A loop tryptophan was the most distinctive residue of the site on the target, a bacterial long-chain-fatty-acid–CoA ligase. It belonged to a surface on which aromatic and aliphatic side chains mingled with acidic and basic ones. The binder was a helical protein of 69 residues, and each variant was built on and compared with the incumbent, the best design up to that point. All structures and binding outcomes described here came from computational prediction, and none was measured.

Target sequence: MIKPGSIGPALEGVEVRLVDDRGNDVPTGEVGEIVVRGSNVMKGYWENEKATREAFFGEWFRTGDLARVDEDGYYYIVDRKKDLIIVNGLNVYPRHVEEVIYQHPAVAEVAVVPEKDDLHGEVPRAVIALKEGASATEREIIAFCRKRLGRFQVPRIVEFVPALPKNATGKILKRAIPPRGK

Starting binder sequence: MNIFERLKEDAQNLQNEKEAKKAADIVRKLHKEAQMSSDPGPEALQDRISLGQARRAINQFEDKLEEQQ

Computed backbone of the complex, before any changes:
Amino acid sequence: MIKPGSIGPALEGVEVRLVDDRGNDVPTGEVGEIVVRGSNVMKGYWENEKATREAFFGEWFRTGDLARVDEDGYYYIVDRKKDLIIVNGLNVYPRHVEEVIYQHPAVAEVAVVPEKDDLHGEVPRAVIALKEGASATEREIIAFCRKRLGRFQVPRIVEFVPALPKNATGKILKRAIPPRGK
Amino acid sequence: MNIFERLKEDAQNLQNEKEAKKAADIVRKLHKEAQMSSDPGPEALQDRISLGQARRAINQFEDKLEEQQ
């Protein structure tokens, strides 16, 4: 059976669970963190004991990847746990918002990050690099998103930059994105 | 073969304690970088799993050394 968008029903060579923040299994169809099991606990070769504890739930290695599993047992990656945005208590997955914004013809690069908000806790902030020679306004991007995303997924803030910061492998480095207004 | 898959294979073929310490140091550094990554793609997930598998192989080798006393 082939299911588009899925990474398949099993990950080779490992046992897989989807868990909540306490390390408990999530119900089928709900998003949880992918954890995988090795046979042994870590023996302290990690940089410090805090990093060791944060890397595991017991014997289960925490990948930091969020996924869901369907009723047929197929896994779908959703986003990185650390990048999750909480808007009015609701999960907003930056990857989904970014994929929508990438559909706009003027957009070359986008990163969606949380911005603190007194009313909602957090709101999505879209930081966009436009294609060479293209133009778009904040209002245009927000309107584009309103047609394609739910109310709390639509960025409240859109900023334009010449280029997004990247790591050594050319991937966007969200932690290097300047604070709003910089 | 990317660096994560190579590390897993090297960890599965450890010959001595020096090699195990070197592999463990590399795993620690790559894990720190992997934790900071925002890449949710399936290749990045596989890289993170390979790190866990390398850690498991190192632990198994270290257990064998301890049993030999």

## Variant 1: M36K+S38D

M36K+S38D reduced predicted binding. It placed a positive charge in the binder's second helix and a negative one in the following loop. Neither the starting design nor the variant could be placed reliably on the target, so the loss could not be traced to a contact or to either mutation.

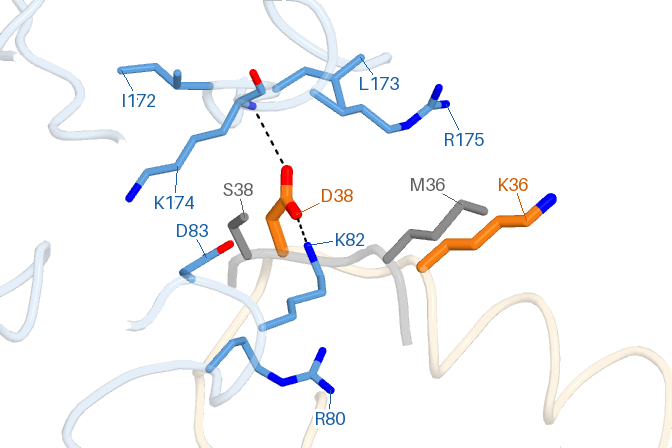
M36K+S38D near target K82, D83, K174 and R175, with old side chains in gray, new ones in orange and target residues in blue. Dashes in these pictures mark polar contacts in a single prediction; the description keeps to bonds found in a majority of the models.

## Variant 2: V27F

With V27F, the modelled interaction became weaker. A small branched side chain in helix 2 gave way to an aromatic ring, but the binding mode remained uncertain and offered no explanation.

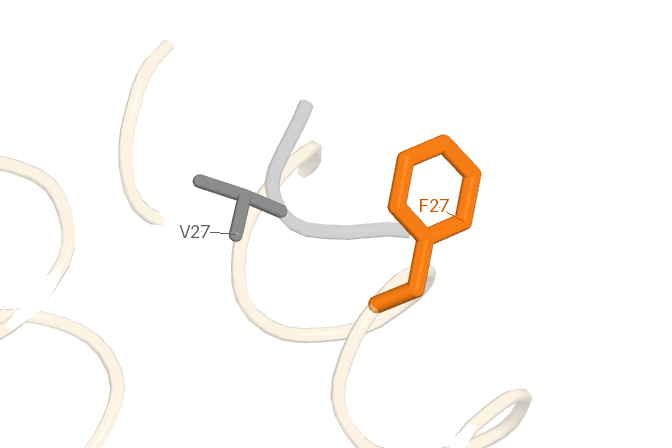
V27F, with the old binder overlaid on the new pose and no target residue near enough to draw.

## Variant 3: R28E

R28E, a charge reversal in helix 2, also reduced predicted binding. Again there was no dependable pose to interpret, and the starting design remained the incumbent.

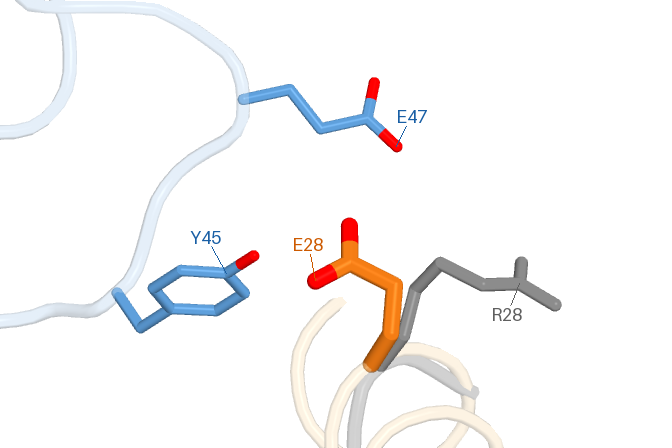
R28E beside target Y45 and E47, with the old binder overlaid on the new pose.

## Variant 4: M36E

M36E improved predicted binding and was carried forward. The binder now adopted a defined pose, in which its E36, in helix 2, made a backbone hydrogen bond to target K82. A backbone bond does not require glutamate, so the benefit may have come from placing a negative charge near target K82 and R175.

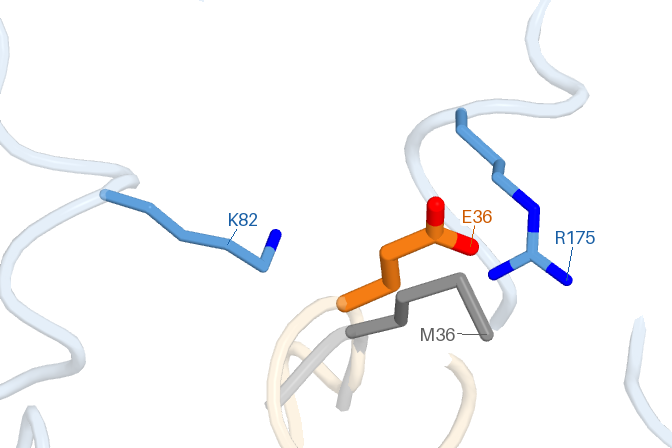
M36E with target K82 and R175.

## Variant 5: I49M

The modelled interaction became much weaker with I49M. In the incumbent, this helix 3 isoleucine rested against V36 on a target strand, whereas the variant had no reliable placement. Both side chains are hydrophobic, which suggested that the compact, branched shape of isoleucine suited this spot better than a long, flexible one.

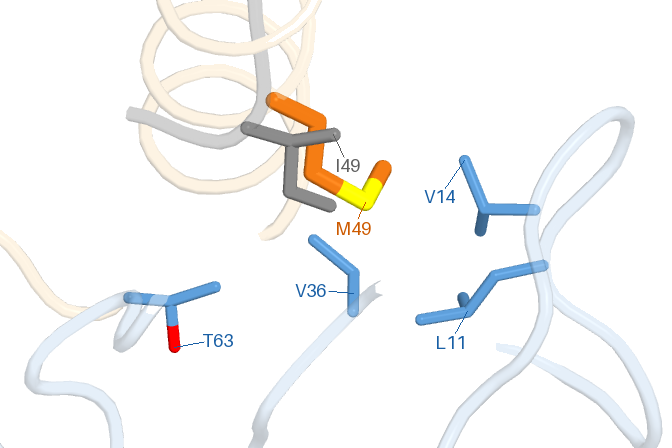
I49M among target L11, V14, V36 and T63.

## Variant 6: L45Y

L45Y sharply reduced predicted binding. Binder L45, one turn from I49, had nestled among target I34, T63, D65 and I77, and with tyrosine the pose became uncertain. The larger ring and its polar hydroxyl probably could not be accommodated in the space that leucine filled.

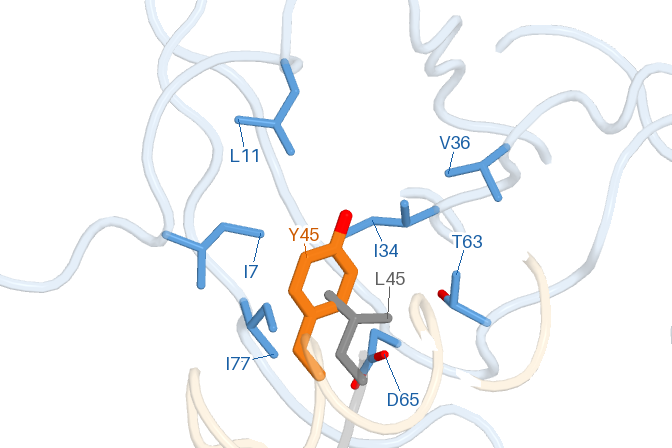
L45Y with target residues including I34, T63, D65 and I77.

## Variant 7: R56M+D63Q

R56M+D63Q, both in helix 3, made the modelled interaction much stronger and gave a new incumbent. Binder R56 had hydrogen-bonded to the backbone of target E59, while methionine lay against target V41 and F56. Binder D63 had only grazed target W46, N48 and K50, while glutamine settled against W46, the loop tryptophan.

Elsewhere, binder P42 gained contact with target I77, and binder A34 lost a backbone hydrogen bond to target R80. Uncharged side chains plausibly suited the aromatic patch better, although the gain could not be assigned to either mutation alone.

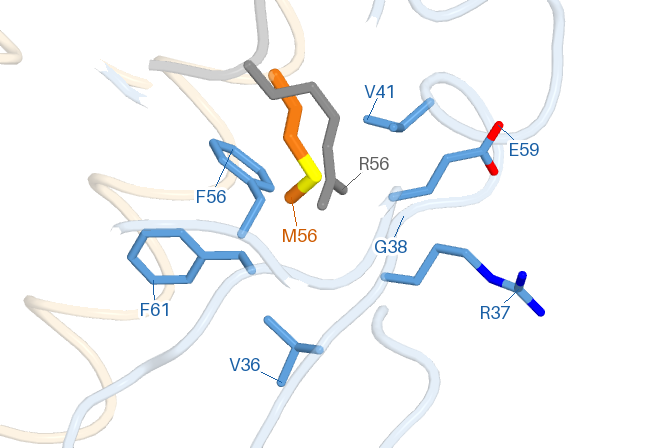
R56M with target residues including V41, F56, E59 and F61.

## Variant 8: N59E

Predicted binding was reduced by N59E. The helix 3 asparagine had made no persistent contact. Glutamate brought a backbone hydrogen bond with target Y45 but also approached target E49, and repulsion between the acids may have outweighed the new bond.

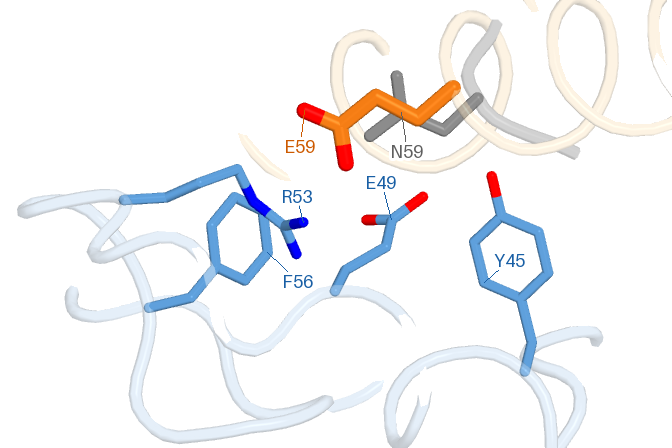
N59E near target Y45, E49, R53 and F56.

## Variant 9: S38D

S38D, this time on its own, greatly weakened the modelled interaction. The loop serine had hydrogen-bonded to target K82 and D83 while leaning on K174. Aspartate stayed against K174, bonded to its backbone and formed a salt bridge with K82, but it set a negative charge beside D83.

Binder A24, V27 and R55 also gained contact with target W46, without compensating. The likely cost lay in exchanging a hydroxyl, which can donate a hydrogen bond to an acid, for a carboxylate that repels it.

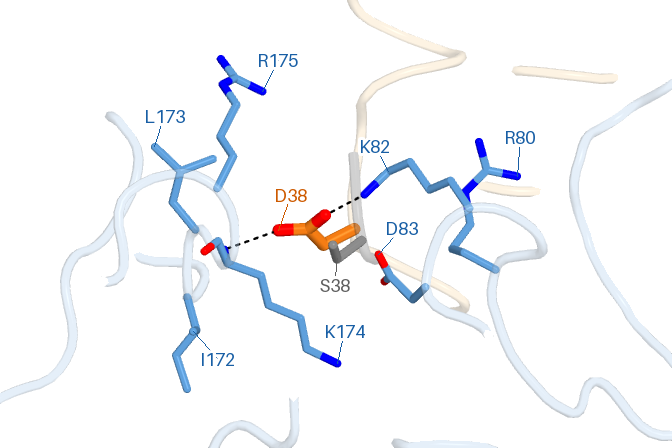
S38D with target residues including K82, D83 and K174.

## Variant 10: D39S+P42E

A large reduction in predicted binding followed D39S+P42E. In the binder's loop, D39 had formed a salt bridge with target K171, whereas serine merely brushed K171 and R80. Early in helix 3, P42 had rested on target I77, whereas glutamate lay against target I7.

Binder A34 regained its backbone bond to target R80, and binder Q53 lost contact with target V14. Losing the charge pair, losing the rigid nonpolar proline, or both could have been responsible.

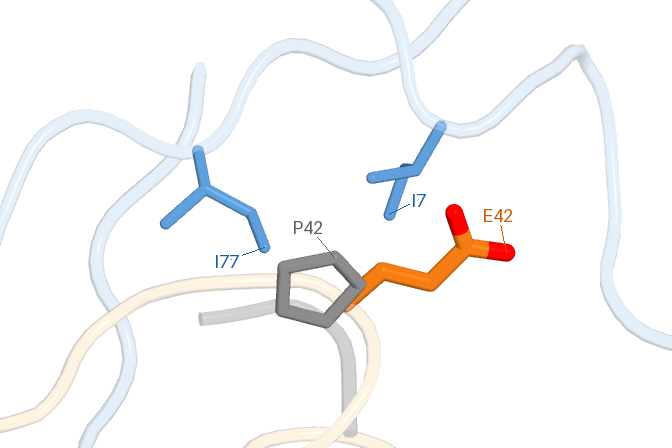
P42E with target I7 and I77.

## Variant 11: E66R

E66R strengthened the modelled interaction and was retained. Near the end of helix 3, glutamate had made only glancing contact with target W46, and arginine found no consistent partner. The contacts therefore did not explain the gain.

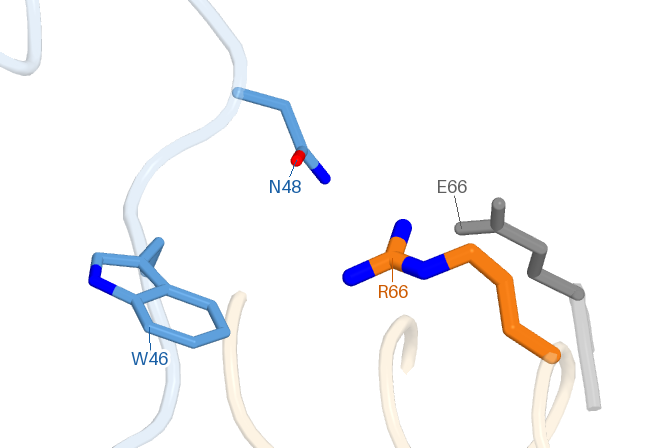
E66R near target W46 and N48.

## Variant 12: E36Y

With E36Y, predicted binding was reduced. Tyrosine kept the backbone hydrogen bond to target K82 and added packing against target R175. Binder A34 bonded to target R80 and binder M56 reached target W46, but binder Q35 lost its hydrogen bonds to target T63 and R80. Glutamate had now outperformed both methionine and tyrosine here, consistent with a preference for negative charge, though the disturbance of Q35 may also have mattered.

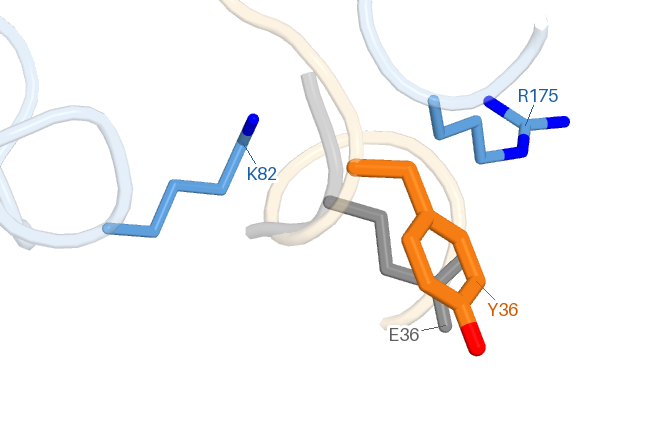
E36Y with target K82 and R175.

## Variant 13: R55L

R55L improved predicted binding, and the variant became the incumbent. The helix 3 arginine had hydrogen-bonded to target T52 and lain against target F56, and leucine kept only the contact with F56. Apparently, covering the ring with a compact, uncharged side chain was worth more than that bond, even though binder Q35 also lost a hydrogen bond to target R80.

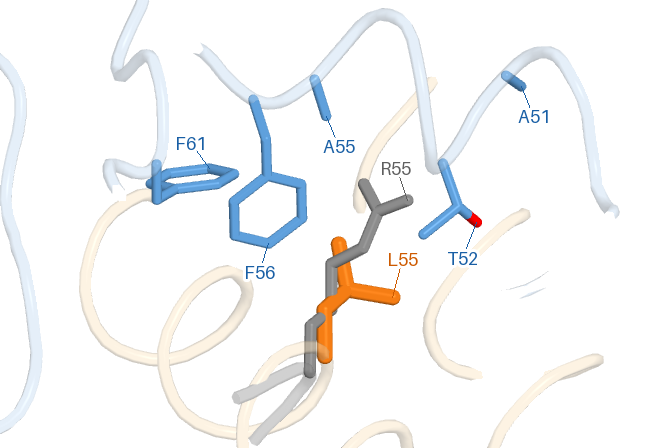
R55L with target A51, T52, A55, F56 and F61.

## Variant 14: R28N+Q35E

The helix 2 pair R28N+Q35E weakened the modelled interaction. Binder R28 had formed a salt bridge with target E47 and touched target E49, while the shorter asparagine held no lasting contact. Binder Q35 had bonded to the backbone of target T63 and, through its own backbone, to target R80, while glutamate only skimmed target R80 and K82.

New contacts from binder A34 to target R80 and from binder I49 to target V14 did not make up the difference. Both mutations removed polar interactions, so either could have caused the decline.

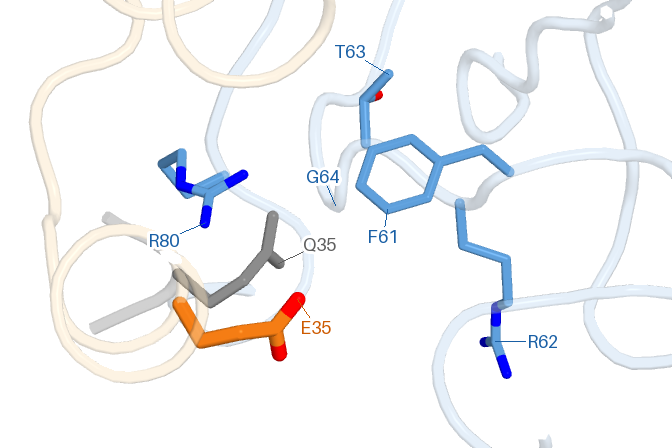
Q35E with target F61, R62, T63, G64 and R80.

## Variant 15: M56H

M56H greatly reduced predicted binding. In the incumbent, this helix 3 methionine lay against target F56 and F61. Histidine contacted target V41 instead, and binder Q53 parted from target V14. The rigid, more polar ring probably could not follow the phenylalanine surface as methionine did.

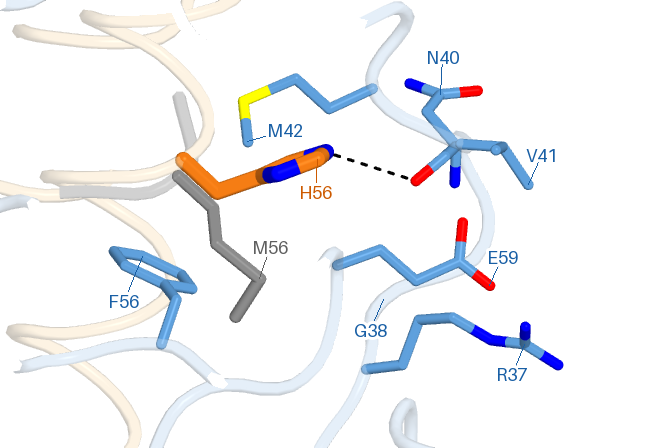
M56H with target residues including V41, F56 and E59.

## The resulting design and the preferences of the site

The best design overall was variant 13, which carried M36E+R55L+R56M+D63Q+E66R. Its modelled interaction was much stronger than that of the starting design, and its interface was predicted with confidence.

Final binder sequence: MNIFERLKEDAQNLQNEKEAKKAADIVRKLHKEAQESSDPGPEALQDRISLGQALMAINQFEQKLREQQ

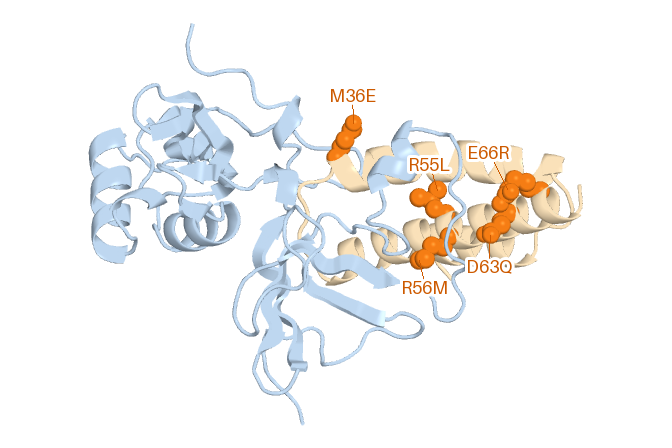
The final complex, with the target in pale blue, the binder in pale orange and side chains that differ from the start as orange spheres.

The predictions favored a nonpolar face on binder helix 3, closely matched in shape to the target. Leucine suited position 45, against target I34 and I77, and isoleucine suited position 49, against target V36. Further along, leucine at 55 and methionine at 56 covered target F56, with the methionine also reaching F61. Binder Q63 and R66 both lay against target Y45 in the final model, although Q63 was never tested alone and R66 had helped before that contact appeared.

Around this core, the predictions favored complementary polar groups: an acid at binder position 36 near target K82 and R175, and a small hydrogen-bond donor at 38 beside target D83. Paired mutations gave less direct support for keeping binder R28 opposite target E47, D39 opposite target K171, Q35 at target T63 and R80, and P42 on target I77. The changes to avoid were extra bulk at binder position 45, a flexible replacement at 49, polar side chains at 55 and 56, and acids beside target D83 or E49, even when they brought additional contacts.